Mutational analysis of a nanobody designed against the RS21-C6 protein

Target sequence, bacterial RS21-C6 protein: MAHLKDKPTLTDLQQYMDAVCKERGWNTNNPLETFLLFSEEIGELAKAIRNHRGLYQEAAKANQKSVSIRQNLEEEFADVLGYILDLANQLDINLEQAFRDKEAVNEKREWS

Starting binder sequence, a 124-residue nanobody (VHH): DVQLVESGGGLVQPGGSLRLSCAASGRTSDVKQMGWFRQAPGKEREFIGAIYLLVGSAYYAVSEKGRFTISRDNSKNTLYLQMNSLRPEDTAVYYCAALLKFMTPFTVENVDYWGQGTLVTVSS

This is the structural model for those sequences.
């Protein structure tokens, strides 16, 4: 059984997600399918953000939550992050290094 | 809300095959996964496998030996379980289950909606 370290690095999160997907029988070799699932989850996150900001409310739903609005928002962020980790794993991308390299390019300064 | 109704259970001889169906109704657009569990007498509910409704891909419990196949119709409202090479130890009540999230493990504790179950008895 995979275990998440107490203060995981981004690489630790990627390794954990890979192990969890294998343990749960989830497909780890179909990035197009994974991207479609991720795209729908982005929609769920958008809905959670609207509820948090009060941009769209239905009175009945406001009274019937089994999970608080804040908790649902946190869960949607976790799910979206999980898909990014999974996609990166399937495409053999080290997220920490990719982010670090891109920031280095963005911050490059010219010296004479 | 979502309602799930299983059908297709019954008595079958060892080595036989059986196809179970699960009809979903109600707010089915909220359902992200559907799956099958079973419960043999005196045992806990055991996950068999599930399908992602958006993409139609099935996945199975790690312990599953490939005798069972999960599929759905094009409407995504009916889930099937094709069981082949049935054995007496497959005797159980088979339950349809639904999850409202993609990234949630399909466990008894996480299931959002259950069907009432259909009995399968494998006996000579």
């Amino acid at each position: 059984m995979a275990h998440l370290k107490d203060k995981p690095t981004l690489t630790d999160l990627q390794q954990y997600m890979d192990a969890v997907c294998k343990e749960r029988g989830w497909n780890t070799n179909n990035p197009l399918e994974t991207f479609l699932l991720f795209s729908e989850e982005i929609g769920e996150l958008a809905k959670a953000i609207r509820n948090h900001r009060g941009l769209y409310q239905e009175a009945a739903k406001a009274n019937q939550k089994s999970v608080s609005i804040r908790q649902n928002l946190e869960e949607e962020f976790a799910d979206v992050l999980g898909y990014i980790l999974d996609l990166a794993n399937q495409l053999d991308i080290n997220l920490e290094q990719a982010f670090r390299d891109k920031e280095a390019v963005n911050e490059k300064r010219e010296w004479s | 809300d979502v309602q799930l109704v299983e059908s297709g259970g019954g008595l079958v001889q060892p080595g036989g095959s059986l196809r179970l169906s699960c009809a979903a109704s109600g707010r089915t657009s909220d359902v992200k996964q559907m799956g099958w569990f079973r419960q043999a007498p005196g045992k806990e509910r055991e996950f068999i496998g599930a399908i992602y409704l958006l993409v139609g891909s099935a996945y199975y419990a790690v312990s599953e030996k490939g005798r069972f196949t999960i599929s759905r119709d094009n409407s995504k409202n009916t889930l099937y379980l094709q069981m082949n090479s049935l054995r007496p130890e497959d005797t159980a009540v088979y339950y349809c289950a639904a999850l409202l999230k993609f990234m949630t493990p399909f466990t008894v504790e996480n299931v959002d909606y259950w069907g009432q179950g259909t009995l399968v008895t494998v006996s000579s």

The site was mostly helical and rich in acidic residues, with a nonpolar patch formed by target W26, L36, L37 and Y83. In CDR2 of the starting binder, Y52, L54 and V55 gathered around target L37, S57 hydrogen-bonded to target E33, and Y59 lay against the target loop at G25 and W26. In CDR3, F102 rested on target L37, E40 and Y83, M103 reached among target M17, W26, D79, G82 and Y83, and P105 sat against target R24. Binder K32 in CDR1 formed salt bridges with target E40 and E44, and K101 in CDR3 formed one with target E76.

All structures and changes in binding described here were computed, and none was tested by experiment. Residues are numbered sequentially along each chain, without an antibody numbering scheme. All mutations were in the binder, and each variant was built from and compared with the best design at that point, called the template.

Round 1. The V55I variant showed neither gain nor loss in predicted binding. In CDR2, valine lay against target E33, L36 and L37, and isoleucine, one carbon larger, met the same residues. Binder Y59 lost contact with target G25, and binder F102 with target Y83. The extra bulk appeared to be accommodated without benefit, and valine was retained.

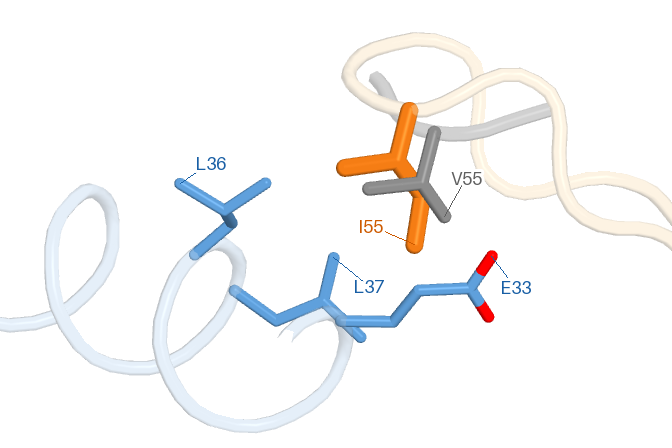
V55I beside target E33, L36 and L37, with the old side chain in gray, the new one in orange and target residues in blue. Here and below, any dashes link polar atoms that lie close in one sampled model; some don't hold up in repeat predictions, and the text doesn't count them.

Round 2. Following P105Y, the complex was predicted to be less stable. The CDR3 proline had rested against target R24, whereas the tyrosine variant could not be placed on the target with confidence. Proline restricts its own backbone, so a large aromatic replacement may have both loosened the loop and crowded the contact. The template was unchanged.

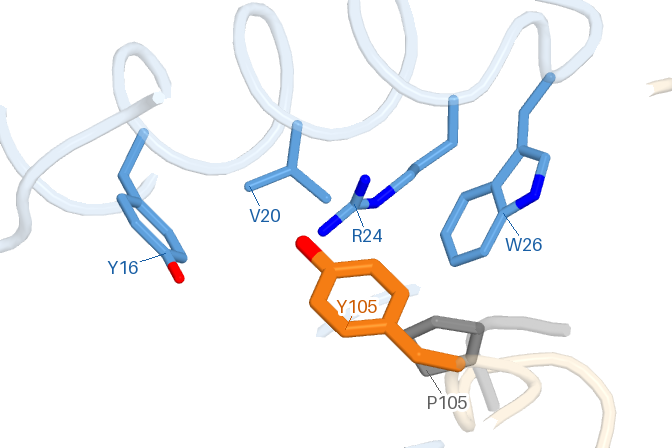
P105Y with target Y16, V20, R24 and W26.

Round 3. The P105Q variant was assessed next, and its computed binding was weaker than that of the template. Again the proline contact with target R24 gave way to a model with no reliable binding orientation. Since a slimmer, flexible side chain also did poorly, bulk alone seemed a less likely explanation than loss of the proline ring. P105 was kept.

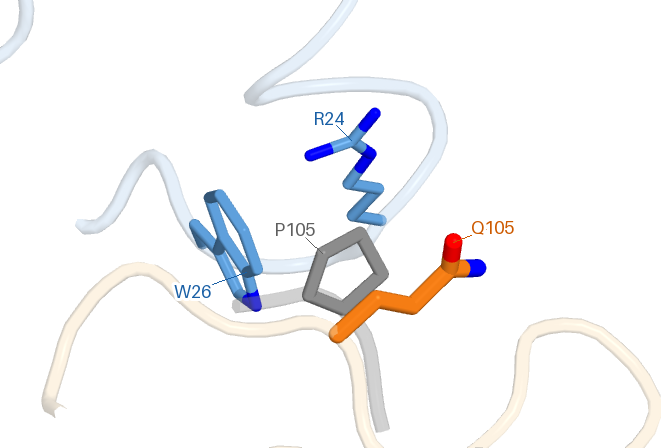
P105Q with target R24 and W26.

Round 4. Evaluation of T104I gave a binder predicted to be looser than the template. This CDR3 threonine only grazed target W26, and no dependable arrangement of the complex emerged with isoleucine, so the contacts did not explain the loss. Exchanging a hydroxyl for a larger nonpolar group may have disturbed the loop between binder M103 and P105. The mutation was dropped.

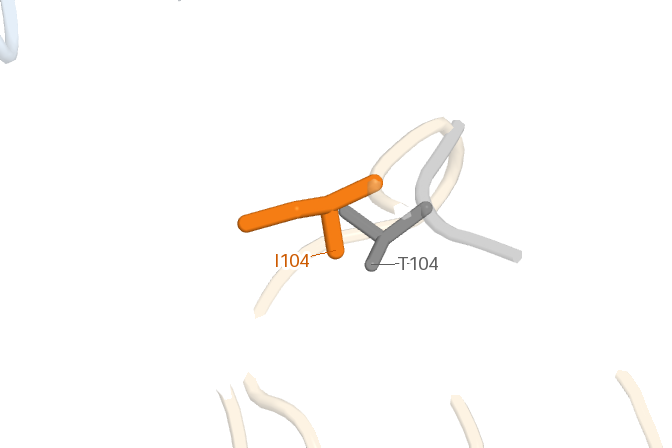
T104I, with no target residue near enough to be drawn.

Round 5. The Y52W mutation greatly boosted predicted affinity. Tyrosine at this CDR2 position had contacted target L37, while tryptophan reached both L37 and W26. Its larger indole ring probably spanned the two nonpolar side chains and shielded more of their surface from water. Elsewhere, binder R27 gained a contact with target K61, and binder K32 lost its salt bridge to target E40. This variant became the template.

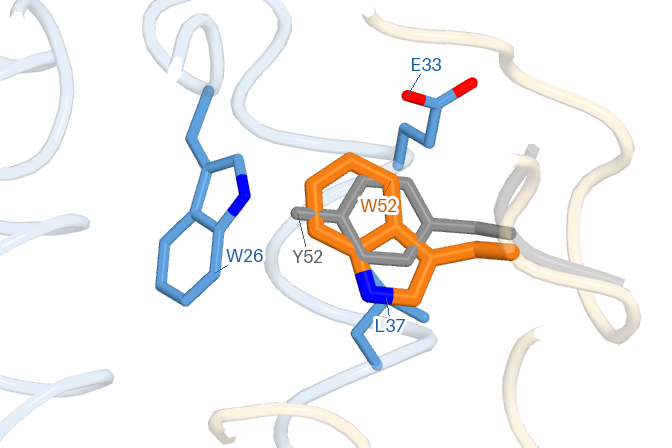
Y52W with target W26, E33 and L37.

Round 6. The F102L variant was predicted to bind better. Leucine preserved the contacts of the CDR3 phenylalanine with target L37, E40 and Y83 and added one with target E41, suggesting that it settled into this space more easily than a rigid ring. Binder K32 regained its salt bridge to target E40, although binder R27 and M103 lost touch with target K61 and M17, respectively. F102L was carried forward together with Y52W.

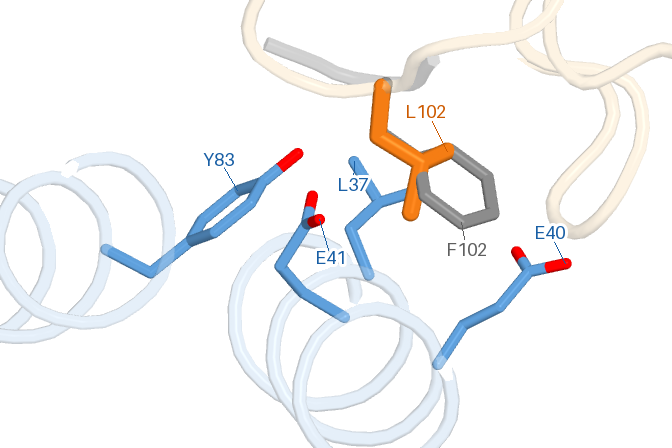
F102L with target L37, E40, E41 and Y83.

Round 7. Following N110H, the modeled complex was about equally stable. The CDR3 asparagine had made only a glancing contact with target K65, and histidine made no persistent contact at all. There was apparently little to lose in this exchange, and the template stayed as it was.

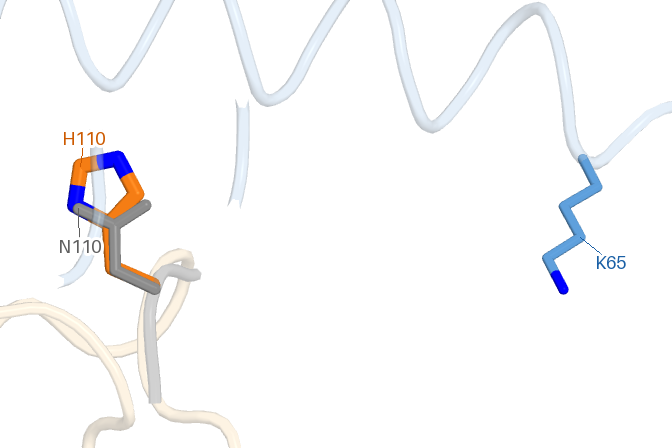
N110H with target K65.

Round 8. For the Y113F variant, computed binding was on par with that of the template. Tyrosine at the end of CDR3 lay against target N63, a loop residue that phenylalanine only brushed. Removing the hydroxyl thus reduced a contact that seemed to contribute little. Tyrosine was retained.

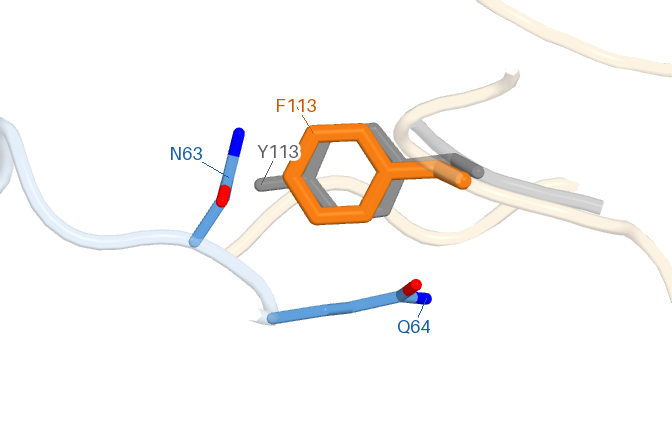
Y113F with target N63 and Q64.

Round 9. The combination W52P/D112I/Y113A gave a binder predicted to be far looser than the template. It removed the indole lying on target W26 and L37, the CDR3 aspartate paired with target K65, and the ring resting on target N63. The position of the variant on the target was too uncertain for new contacts to be assigned. Round 5 made loss of W52 a plausible contributor, but the effects of the three mutations could not be separated, and none was kept.

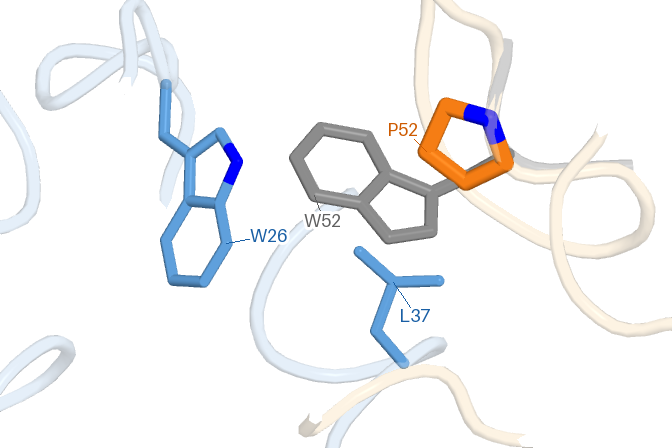
W52P with target W26 and L37, the variant superimposed on the pose of the template.

Round 10. The M103I mutation severely compromised predicted affinity. Both methionine and isoleucine at this CDR3 position touched target W26, D79, G82 and Y83, so the contacts did not account for the result. Shape was a possible cause: methionine is long and flexible, whereas isoleucine branches next to the backbone and may have filled the same space less well. Methionine was retained.

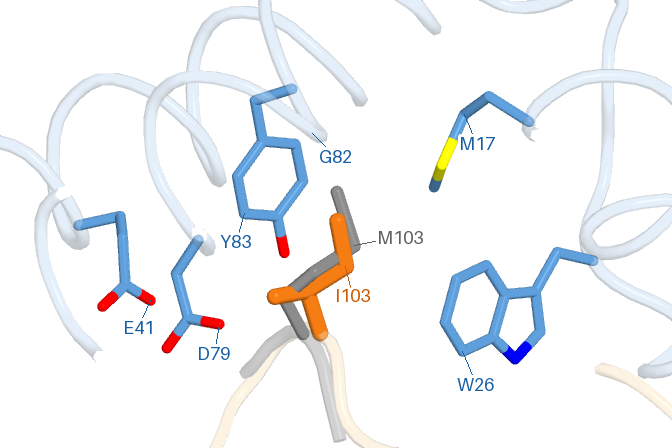
M103I with target M17, W26, E41, D79, G82 and Y83.

Round 11. The Y59R/T104S/P105G variant was predicted to bind much worse. In the template, Y59 of CDR2 covered target G25 and W26, while T104 and P105 of CDR3 brushed target W26 and leaned on target R24, respectively. With all three replaced, no trustworthy binding geometry was obtained. Glycine may have made CDR3 too mobile, in keeping with rounds 2 and 3, and arginine may have been a poor substitute for an aromatic ring on this target loop. No single mutation could be blamed, and the variant was discarded.

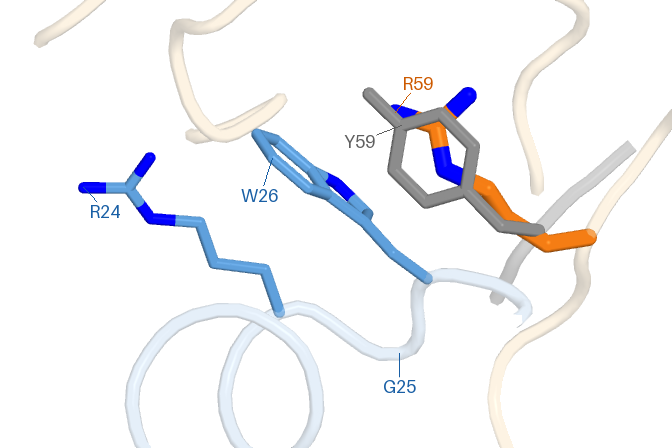
Y59R with target R24, G25 and W26.

Round 12. Following W52V, the complex was computed to be less stable. Valine still touched target L37 but fell short of target W26. Binder L102 also lost its contact with target E41, while binder M103 regained one with target M17. Both valine and tyrosine had missed W26 and fared worse than tryptophan, supporting the inference that this position benefited from spanning the two target residues. W52 stayed in the template.

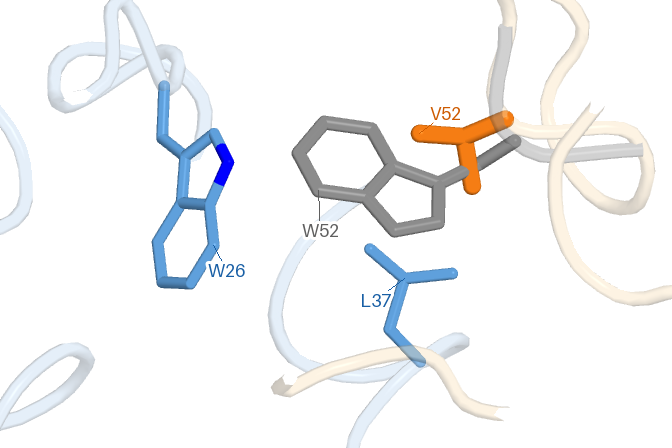
W52V with target W26 and L37.

Round 13. Predicted binding of the D112Q variant was comparable to that of the template. The aspartate had formed a salt bridge with target K65, and neutral glutamine found no lasting partner. An ion pair with a flexible lysine can be worth little when water solvates both charges well, which may have been the case here. The mutation was not adopted.

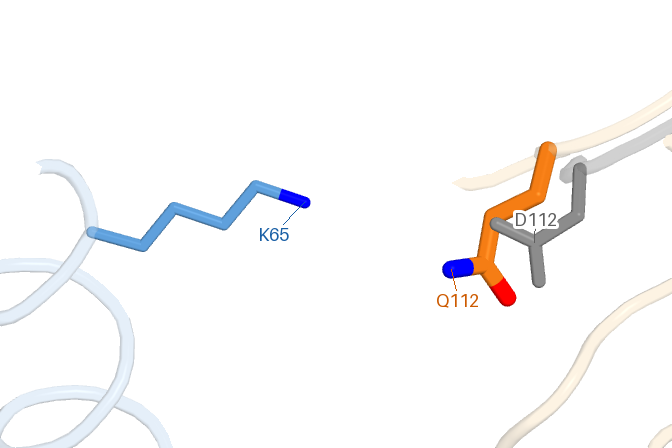
D112Q with target K65.

Round 14. The combination M103F/T104D/N110T yielded a binder expected to be about as tight as the template. F103 kept the contacts of methionine with target W26, D79, G82 and Y83 and also reached target M17. D104 brought a negative charge close to target D79, and T110 lacked the faint contact of asparagine with target K65. Binder L54 and L102 lost contact with target L36 and E41, respectively, and binder K101 lost a hydrogen bond to target N72. Gains and losses may have canceled, and phenylalanine at 103 was at least tolerated in this setting. The template was unchanged.

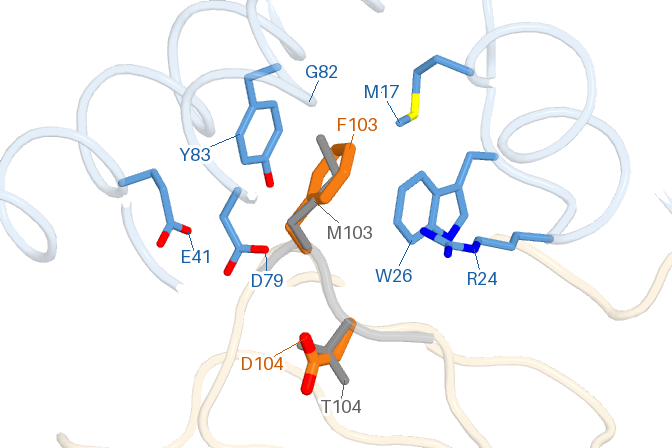
M103F/T104D with target M17, R24, W26, E41, D79, G82 and Y83.

Round 15. The L102S/T104D/N110T mutations together raised predicted affinity. Where leucine had nestled against target L37, E40, E41 and Y83, the small, polar serine hydrogen-bonded to E41 and Y83. D104 formed a salt bridge with target K65, although it again lay near the like charge of target D79, and T110 made a backbone hydrogen bond to that lysine. Binder K32 lost its salt bridge to target E40. The new polar interactions plausibly outweighed these costs. T104D/N110T had not engaged K65 in round 14, so their behavior seemed to depend on the rest of CDR3, and no mutation could be credited alone. All three entered the template.

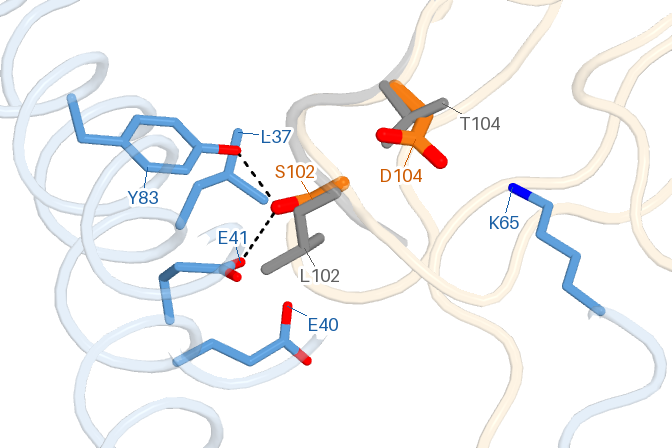
L102S/T104D with target L37, E40, E41, K65 and Y83.

Round 16. The W52L/V55I/S102H variant was predicted to bind far worse. L52 lost target W26 and scarcely reached target L37, while I55 kept the contacts of valine. H102 exchanged the hydrogen bonds of serine for one to target E40 and lay against target L37, E40 and Y83. Binder K32 recovered its salt bridge to target E40 but no longer rested on target E44. Loss of the indole was a likely contributor, given round 12, although a cost from histidine could not be excluded. The variant was dropped.

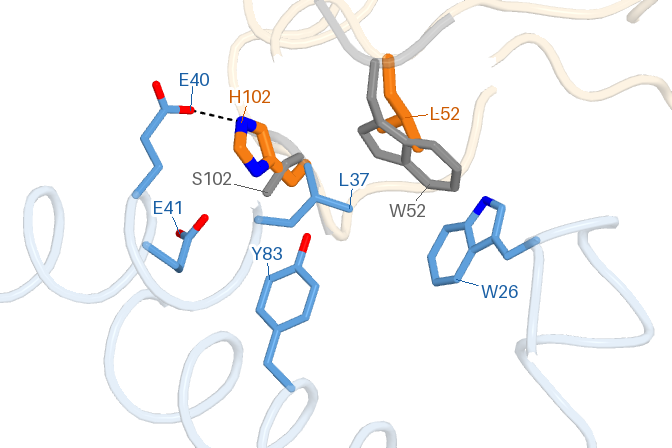
W52L/S102H with target W26, L37, E40, E41 and Y83.

Round 17. Following V55I alone, the predicted stability of the complex was essentially unchanged. Isoleucine again met target E33, L36 and L37, as valine did, and binder S102 gained a backbone hydrogen bond to target Y83 without evident benefit. This agreed with round 1 and suggested that the loss in round 16 arose from one or both of the other mutations. Valine was kept.

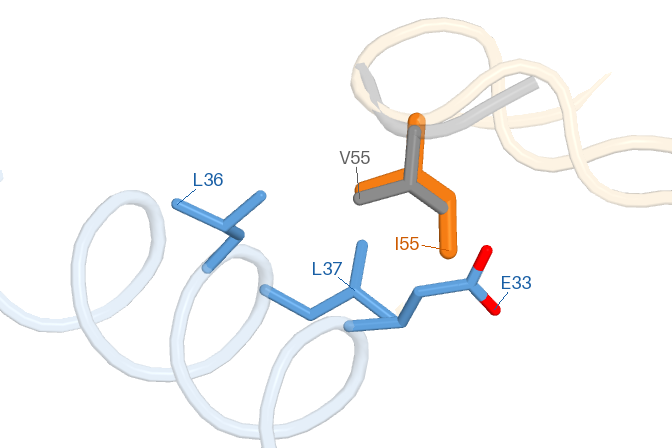
V55I with target E33, L36 and L37.

Round 18. The L100I variant roughly matched the template in computed binding. The CDR3 leucine had lightly touched target N63, and isoleucine instead skimmed target K61. Moving the branch point probably mattered little for a side chain so loosely engaged. The template was retained.

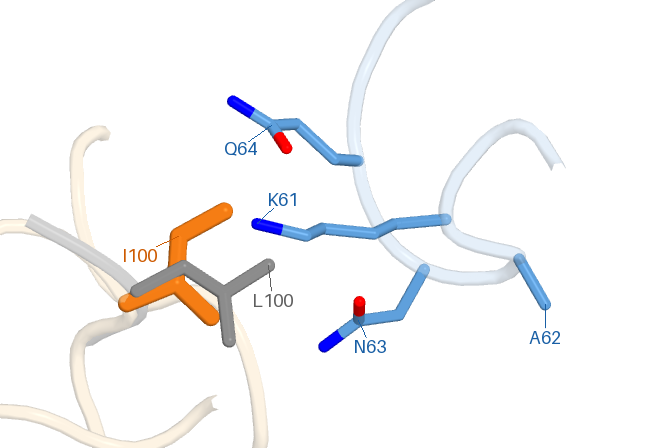
L100I with target K61, A62, N63 and Q64.

Round 19. R27K produced a binder predicted to be about as tight as the template. Neither arginine nor lysine at this CDR1 position held a consistent contact with the target, and the positive charge was conserved. The mutation was not carried forward.

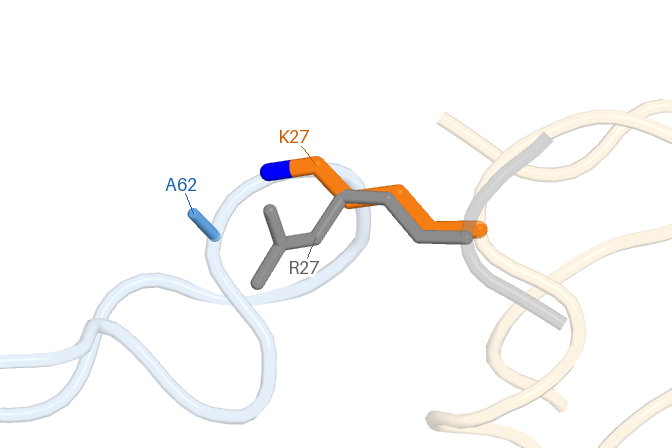
R27K with target A62.

The best design overall was that of round 15. It differed from the starting nanobody by Y52W/F102S/T104D/N110T and was predicted to bind far better, with a confidently modeled interface.

Final binder sequence: DVQLVESGGGLVQPGGSLRLSCAASGRTSDVKQMGWFRQAPGKEREFIGAIWLLVGSAYYAVSEKGRFTISRDNSKNTLYLQMNSLRPEDTAVYYCAALLKSMDPFTVETVDYWGQGTLVTVSS

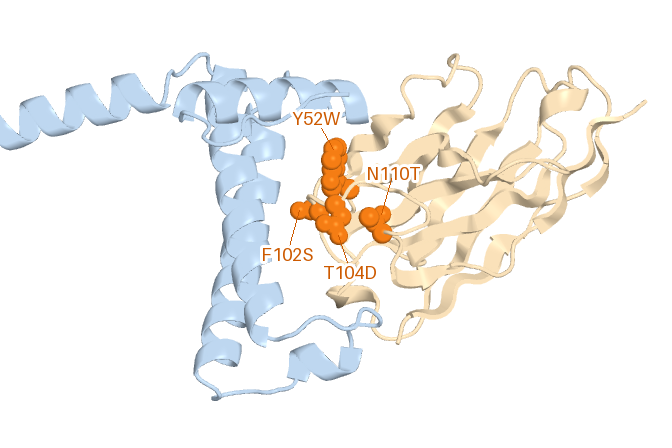
The final complex, with the target in pale blue, the binder in pale orange and the side chains that differ from the start as orange spheres.

Taken together, the predictions favored a binder that covered the nonpolar patch of the target and offered polar partners to the charged residues around it. The clearest preference was for tryptophan at binder position 52, spanning target W26 and L37. Position 103 favored methionine against target W26, D79, G82 and Y83, with phenylalanine tolerated in one combination, and position 105 favored proline beside target R24. At position 102, leucine was preferred to phenylalanine. The best result came with serine there, hydrogen-bonded to target E41 and Y83, accompanied by binder D104 and T110 engaging target K65.

The rest of the modeled interface used nonpolar binder residues at 54 and 55 against target L36 and L37, serine at 57 for target E33, tyrosine at 59 over target G25 and W26, and lysines at 32 and 101 for target E44, E75 and E76. Of these positions, only 55 was varied alone, and it accepted valine or isoleucine. The single mutations tried at binder positions 27, 100, 110, 112 and 113 made little difference. The predictions argued against a smaller side chain at 52, isoleucine at 103 or 104, and replacement of the proline at 105.